Student: How does a nanobody grip a surface where greasy side chains lie among charged ones, and exposed backbone needs hydrogen-bond partners once water is displaced? That is the problem at this site on peptidase S24 from Methylophilaceae.

The target is: MKNDNRKITTRKPGSGRKVGSGTFREETSVIRVPNSQKPVIIDFLESYAKKQRQAEQKDNLDAVDEFSEPVLGLPSLSLPLYQSKVPAGLPAPADNDVEEQIDMYEYLIRDGNDTFFITIQGESMIEAGLMPGDKAIVVKGKQASLGDIVLAMIDGEFTVKTLSKQPNGLPKLLPENSSGKYAPILITKQMEFEITGVVTGSFRRFK

The starting nanobody is: DVQLVESGGGLVQPGGSLRLSCAASESLSDFNSMAWYRQGPGEQRELVAVIFSTGKIKYADSVKGRFTISRDNAKNMVYLLMSNLRPEDTAVYYCNRLFDSPWGQGTQVTVSS

Backbone model:
């Protein structure tokens, strides 16, 4: 029966890899592993790091729910848009002059074949007019520009934010909520990141 | 609209290699992930490889270790280097943005002796 001669080695503080220079947010050290096991160990460490990133972003990611698609091929339904503007909170005489006819589907769904809906959860975008429970209209073929409201996927999870850019060229996702409850999300090279589509509109029913 | 045109397919023997190319009609956005998909006869289209906008790469288990995805933003190109090809890799291969439509014509890859 042979004893395992592995020594317990104490290391000076800071003798491992530089803190914050790798995928992990913690101090690291170098170990030798069999070459045949490297793929398994690397896969485990990538999953571990992904889980840590997801936990760090938990409070910043408002969930989105209920992905759905518009019904295609519906008959046009034109509805009037009147010329007179009705001030909120004040009575005004009705004005029956119709300025134009609109179809709400065509008005909202300009790229119909590439459009889907999501339900907004949380309050990170309230100052952009997106409230919890709203349906957001997402166009998935559209190129995103800085300043657009986007549906983004980060490490398999979706969120709605304003698209911006870091000085290093990587994406930056901004909440539209000045309460201080939400922080910008700085995208890193380790993240699985995709702009799934551009939010081009929203709708909400009060009744 | 960015148009994506696939090329580089062909007939190859088992164990052979091919490099597929995907040409974009204009600059690919720094924010878009690019993917290769394939559709075999009578099968649903399946994701083969993705290169995320961050540079992170993932492969389907069936091709891991044999296929390599890359992109060259200066040339507006996305590539799929396929090595050690097997008959089950026979399919029409498509390039697209991740989660995007419509689809191009694709490029046929046929692996047979």
């Amino acid at each position: 029966m042979k004893n395992d001669n592995r020594k317990i080695t104490t290391r000076k503080p800071g003798s491992g890899r530089k803190v914050g220079s790798g995928t992990f947010r913690e101090e690291t050290s170098v170990i030798r592993v069999p070459n045949s096991q490297k793929p398994v160990i690397i896969d485990f460490l990538e999953s571990y790091a992904k889980k840590q990133r997801q936990a760090e972003q938990k409070d910043n990611l408002d969930a989105v729910d209920e992905f759905s698609e518009p019904v295609l091929g519906l008959p046009s339904l034109s509805l009037p848009l009147y010329q007179s503007k009705v001030p909120a909170g004040l009575p005004a005489p009705a004005d029956n002059d119709v300025e134009e006819q609109i179809d709400m589907y065509e008005y909202l769904i300009r790229d119909g074949n590439d459009t889907f809906f999501i339900t907004i959860q949380g309050e990170s975008m309230i100052e952009a007019g997106l409230m919890p429970g709203d349906k957001a209209i997402v166009v998935k073929g559209k190129q995103a520009s800085l300043g657009d409201i986007v549906l983004a996927m980060i490490d398999g999870e979706f969120t709605v934010k304003t698209l911006s850019k870091q000085p290093n060229g990587l994406p930056k996702l901004l909440p539209e909520n000045s309460s201080g409850k939400y922080a910008p999300i700085l995208i890193t090279k380790q993240m699985e990141f995709e702009i799934t589509g551009v939010v081009t509109g929203s709708f909400r029913r009060f009744k | 609209d960015v148009q994506l045109v696939e090329s580089g397919g062909g007939l190859v023997q088992p164990g052979g290699s091919l490099r597929l190319s995907c040409a974009a009609s204009e600059s690919l956005s720094d924010f878009n992930s690019m993917a290769w998909y394939r559709q075999g006869p009578g099968e649903q289209r399946e994701l083969v490889a993705v290169i995320f906008s961050t540079g992170k790469i993932k492969y389907a288990d069936s091709v891991k270790g044999r296929f390599t995805i890359s992109r060259d933003n200066a040339k507006n190109m996305v590539y799929l280097l396929m090595s050690n090809l097997r008959p089950e890799d026979t399919a029409v291969y498509y390039c697209n943005r991740l989660f995007d439509s419509p689809w191009g014509q694709g490029t046929q890859v046929t692996v047979s002796s």

Tutor: All the structures and binding changes here come from a computational model, not from measurement. Nanobody numbering is sequential along the chain. Each trial makes replacements in the template, the best binder so far.

Student: Does the F31→Y variant hold on to the target more tightly?

Tutor: Yes, it is predicted to hold far more tightly, and it becomes the template. In CDR1, F31 lies against target L146, L163, K165, P171 and I195. Tyrosine keeps L163, P171 and I195 and adds a backbone-to-backbone hydrogen bond with I195, while binder D30 loses its salt bridge to target K165. The new bond does not use the hydroxyl, so tyrosine may help by reseating the loop.

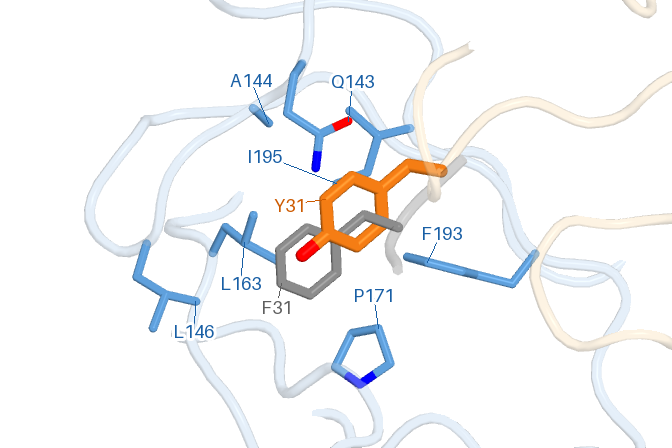
F31→Y near target L163, P171 and I195, with the old side chain gray, the new one orange and target residues blue. Only one of the repeated predictions is pictured each time, with dashes for its possible hydrogen bonds; the text counts only contacts that most of the models share.

Student: Suppose I say Y31→F with F52→A would impair recognition of the target. True?

Tutor: True, predicted recognition is badly impaired. The pair undoes the tyrosine gain and removes the CDR2 ring resting on target M153 and E192. The model cannot place this variant reliably, and the damage cannot be divided between the replacements.

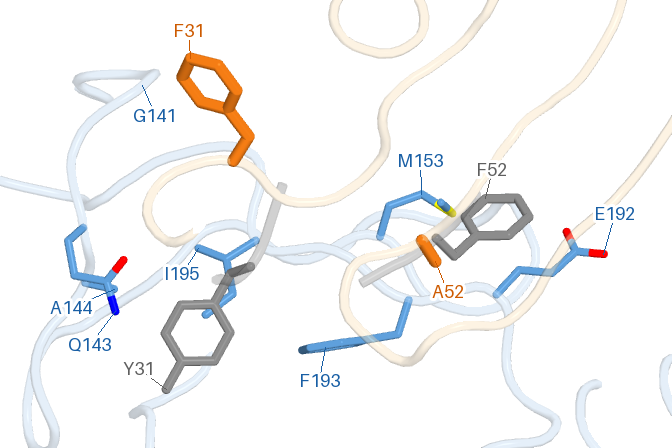
Y31→F and F52→A, laid onto the template's pose, near target I195, M153 and E192.

Student: Does S29→F reduce the binder's affinity?

Tutor: Yes, it reduces predicted affinity. This CDR1 serine only grazes target Q143, whereas phenylalanine spreads over G141, K142 and Q143. That loop is polar, so perhaps it offers a greasy ring little reward.

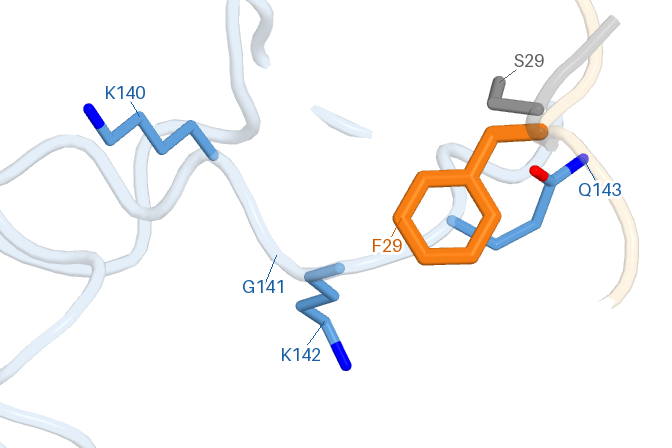
S29→F beside target G141, K142 and Q143.

Student: Would S29→Q be considered affinity-maturing?

Tutor: No, it sharply erodes computed affinity. Glutamine packs against target Q143 and hydrogen-bonds to it, but binder K58 loses its packing on target E192. Since a polar replacement also suffers, size may be the trouble at 29.

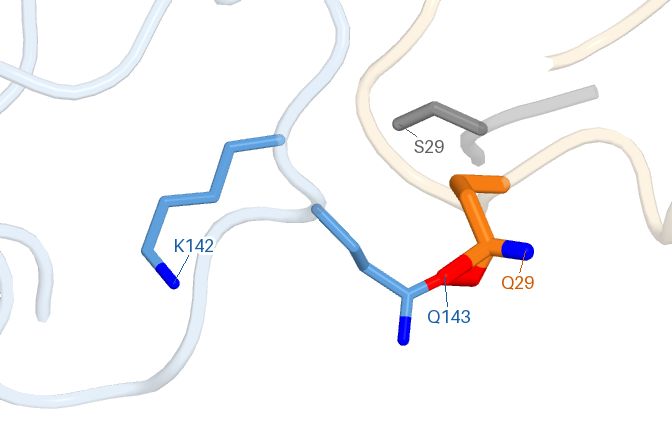
S29→Q beside target K142 and Q143.

Student: With S33→P and S53→K, does the binder hold on more tightly?

Tutor: Seemingly not; its predicted grip loosens greatly, and no dependable pose emerges. Binder S33 in CDR1 and S53 in CDR2 hydrogen-bond to the backbone of target F193, and S33 also bonds to E194. Proline lacks both a hydroxyl and a backbone NH, and lysine is long for such close quarters. Either could disrupt the network.

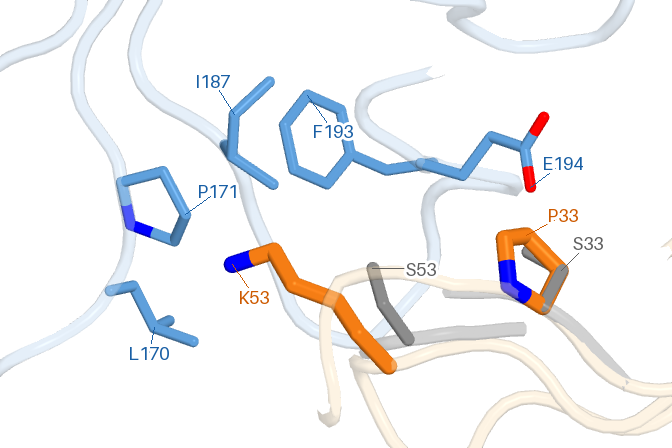
S33→P and S53→K, laid onto the template's pose, near target F193 and E194.

Student: F52→P would impair recognition. True?

Tutor: True, the model has it severely impaired, with no trustworthy placement. Binder F52 covers target M153 and E192. Proline cannot supply that broad face, and it may also distort the backbone leading into binder S53.

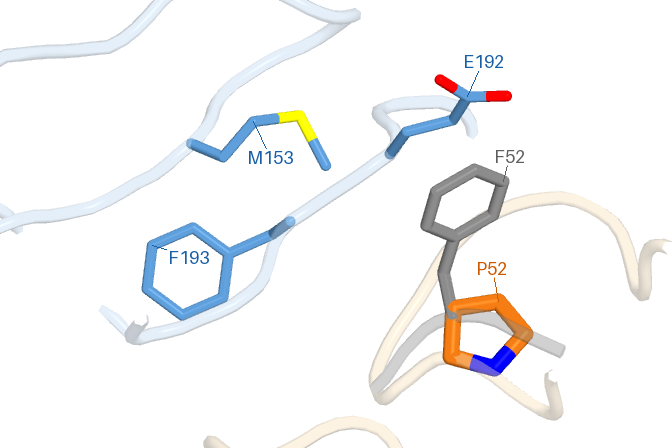
F52→P near target M153, E192 and F193.

Student: Does Y31→F with K56→R reduce affinity?

Tutor: Yes, the predicted drop is large. F31 regains target L146 but loses the backbone bond to I195. In CDR2, arginine keeps lysine's salt bridge to target E46 and adds a bond to the Q190 backbone, but approaches the target's positive R53. The first trial makes the lost tyrosine a likely culprit; arginine's own effect is unresolved.

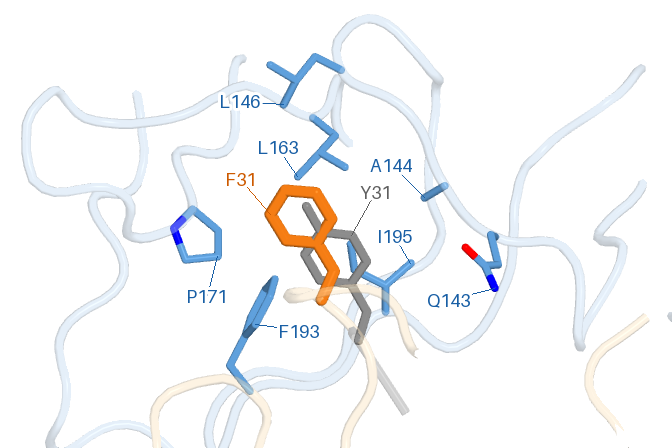
Y31→F near target L146, L163, P171 and I195.

Student: Would F99→H count as maturing affinity?

Tutor: No, predicted affinity erodes. F99 in CDR3 packs against target F158, while histidine only brushes F158 and E194. A more polar ring probably suits that hydrophobic neighbour less well.

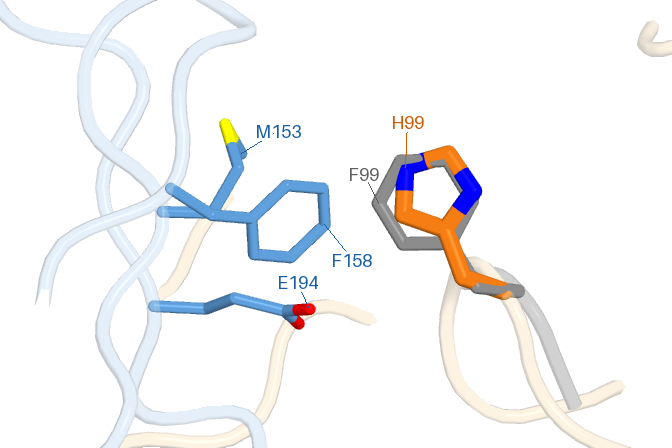
F99→H near target F158 and E194.

Student: Does the variant with L98→M and F99→L hold on more tightly?

Tutor: Seemingly not; its modelled grip loosens. Binder L98 only skims target M153 and E194, whereas methionine packs on E194, and leucine at 99 still reaches target F158. These contacts do not explain the decline.

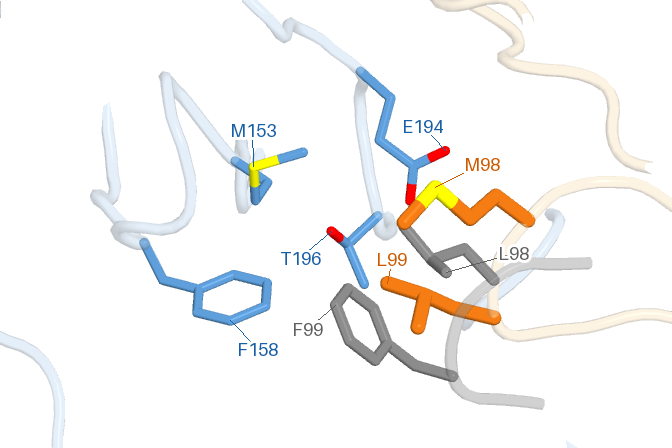
L98→M and F99→L near target M153, F158 and E194.

Student: N32→W would impair recognition. True?

Tutor: Not true; predicted recognition improves, and W32 joins the template. The CDR1 asparagine hardly reaches target E194 and I195. Tryptophan lies against G141, where the absence of a side chain lets a flat ring approach the backbone. Binder R97 also gains hydrogen bonds to the backbone of target K140 and T196, so part of the benefit may be indirect.

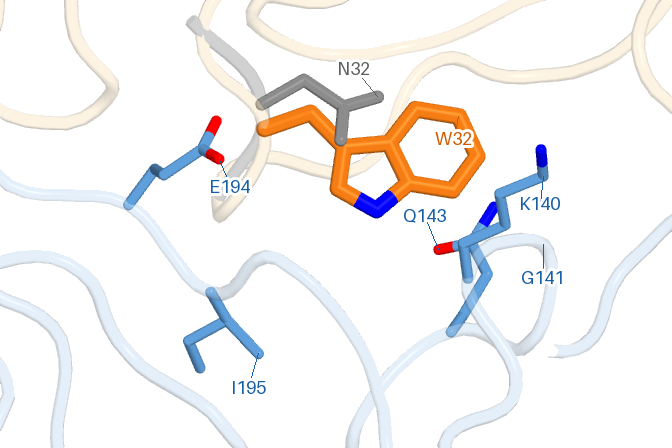
N32→W near target G141, E194 and I195.

Student: Does L98→H reduce affinity?

Tutor: Yes, steeply in the prediction, and the docking becomes uncertain. Binder L98 makes only glancing contact with target M153 and E194, so lost packing hardly explains it. Leucine may instead help shape CDR3.

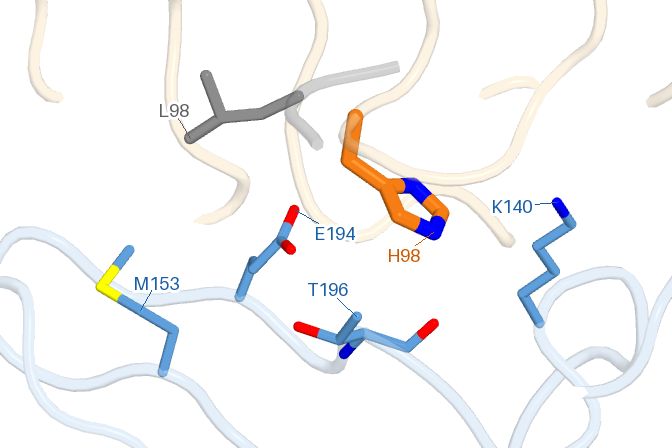
L98→H, laid onto the template's pose, near target M153 and E194.

Student: Would S29→Y be an affinity-maturing change?

Tutor: No, it erodes the expected affinity. Serine already packs on target Q143 in this template, and tyrosine reaches nothing new. Binder R97 gains a salt bridge to target E194, but binder F99 leaves target F158. Again, bulk at 29 may disturb the fit.

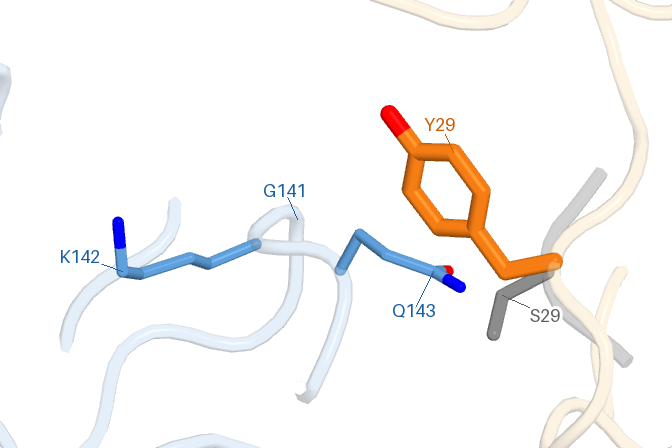
S29→Y beside target G141, K142 and Q143.

Student: Do K58→Y and R97→K give a tighter hold?

Tutor: Seemingly not; the predicted hold is much looser. In CDR2, tyrosine gives up K58's salt bridge to target E192 and merely brushes target K2. In CDR3, lysine keeps R97's bond to the target T196 backbone and gains I195 and a salt bridge to E194, but loses the K140 backbone. Either lost interaction could matter.

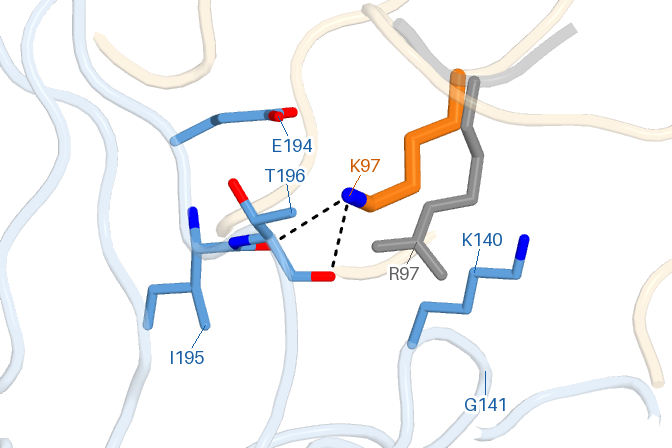
R97→K near target K140, E194, I195 and T196.

Student: D100→P with S101→A would impair recognition. True?

Tutor: Not true; computed recognition improves, and both CDR3 replacements enter the template. Binder D100 forms a salt bridge with target K140, whereas P100 bonds to K140 through its backbone. Position 101 barely meets K140 either way. Binder D1 now takes up the salt bridge and also contacts target D114 and G141, although binder S33 loses a bond to E194. Proline may steady the loop, but neither replacement is tested alone.

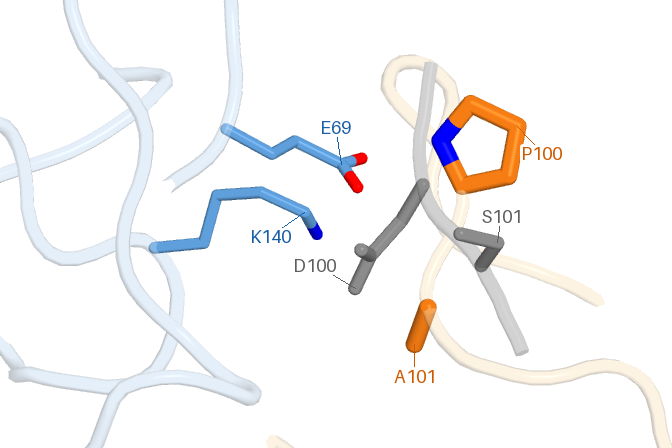
D100→P and S101→A near target E69 and K140.

Student: Does S53→T with R97→Y reduce affinity?

Tutor: Yes, predicted affinity falls heavily, with no credible pose. Binder S53 fits closely against target F193, where threonine's extra methyl could crowd it. Tyrosine lacks the guanidinium group with which R97 can bond to the backbone of target K140 and T196. Either might be responsible.

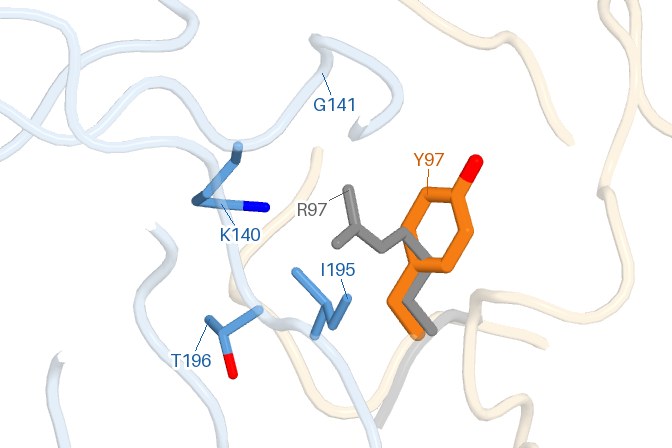
R97→Y, laid onto the template's pose, near target K140 and T196.

Student: Would Y31→A with F99→E mature affinity?

Tutor: No, modelled affinity erodes greatly. Alanine keeps the backbone bond to target I195 but abandons A144, L163 and P171. Binder F99 now sits among target F67, F116, K140, F158 and T196; glutamate keeps T196 and forms a salt bridge with K140, but leaves the aromatic rings. Binder D1 loses its contacts too. The new charge pair seemingly cannot offset these combined losses.

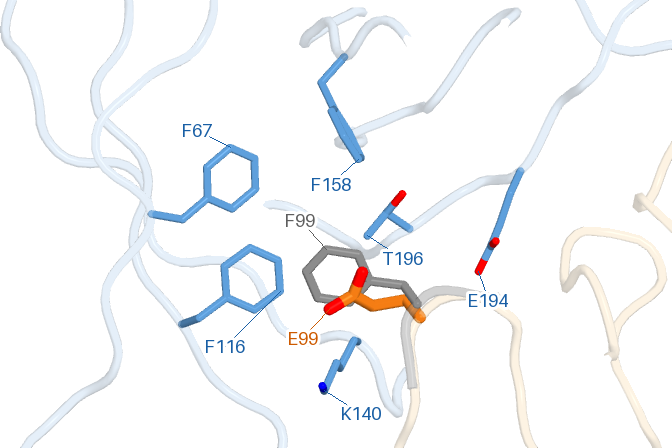
F99→E among target F67, F116, K140, F158 and T196.

Student: Does the F99→V variant hold on more tightly?

Tutor: Seemingly not; its predicted grip stays similar, so the template keeps F99. Valine retains only target T196, while binder S33 regains its bond to target E194 and binder R97 moves away from the positive charge of target K140. Those adjustments may compensate, and the ring appears less essential here than its contacts suggest.

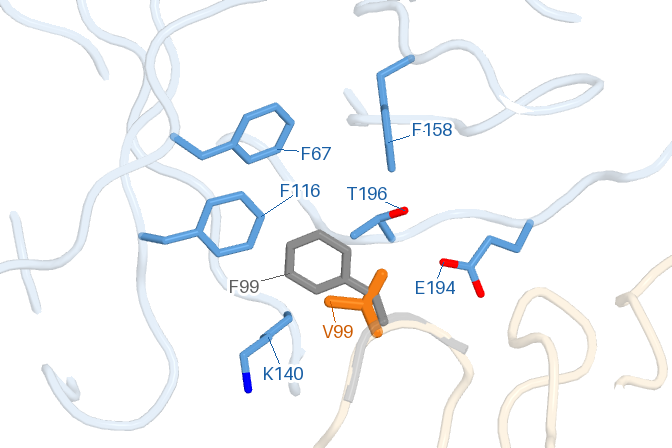
F99→V among target F67, F116, F158 and T196.

Student: F52→L would impair recognition. True?

Tutor: True, predicted recognition suffers severely, and the pose is unresolved. Leucine is hydrophobic too, so the binder probably needs phenylalanine's size or flatness against target M153 and E192.

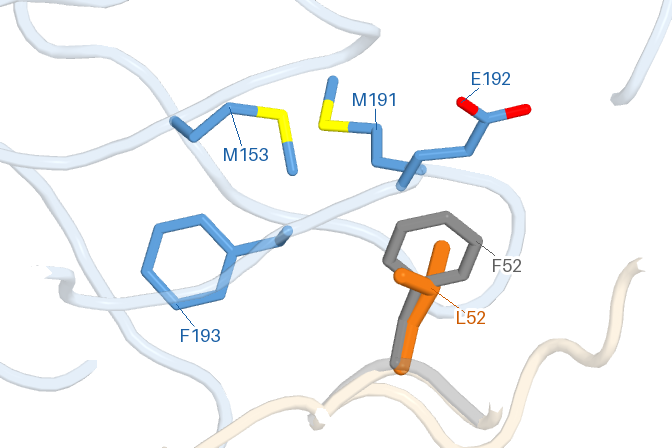
F52→L, laid onto the template's pose, near target M153 and E192.

Student: Which design comes out best?

Tutor: The one carrying F31→Y, N32→W, D100→P and S101→A. It is predicted to bind far better than the start, and the model is confident of its interface.

Its sequence is: DVQLVESGGGLVQPGGSLRLSCAASESLSDYWSMAWYRQGPGEQRELVAVIFSTGKIKYADSVKGRFTISRDNAKNMVYLLMSNLRPEDTAVYYCNRLFPAPWGQGTQVTVSS

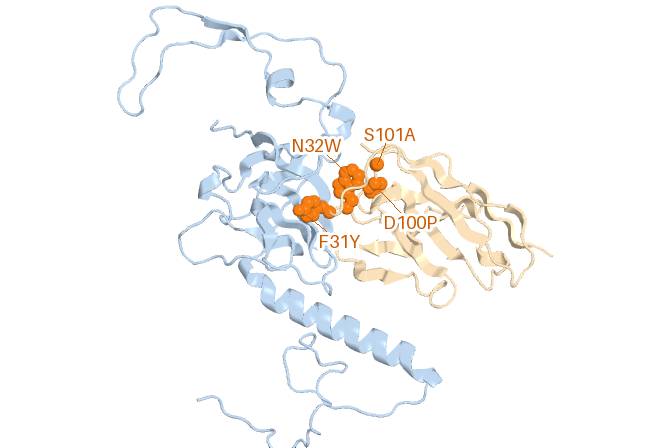
The final complex, with the target pale blue, the binder pale orange and side chains that differ from the start as orange spheres.

Student: So what does this target want from a binder?

Tutor: The predictions favor hydrogen bonds to the target strand from F193 to T196, flanked by aromatic packing. In the binder, that means tyrosine at 31 against target L163, P171 and I195, tryptophan at 32 over G141, and phenylalanine at 52 on M153 and E192. The best design also keeps small serines at 33 and 53 beside target F193, R97 reaching target backbone, and K58 paired with target E192, though these are only changed in pairs. In CDR3, the predictions favor leucine at 98, phenylalanine or valine at 99, and P100 together with A101.

They disfavor larger side chains at binder position 29, histidine at 98 or 99, and trading away the rings at 31 or 52. An added contact is not enough in itself, since several variants gain a hydrogen bond or salt bridge and are still predicted to bind worse.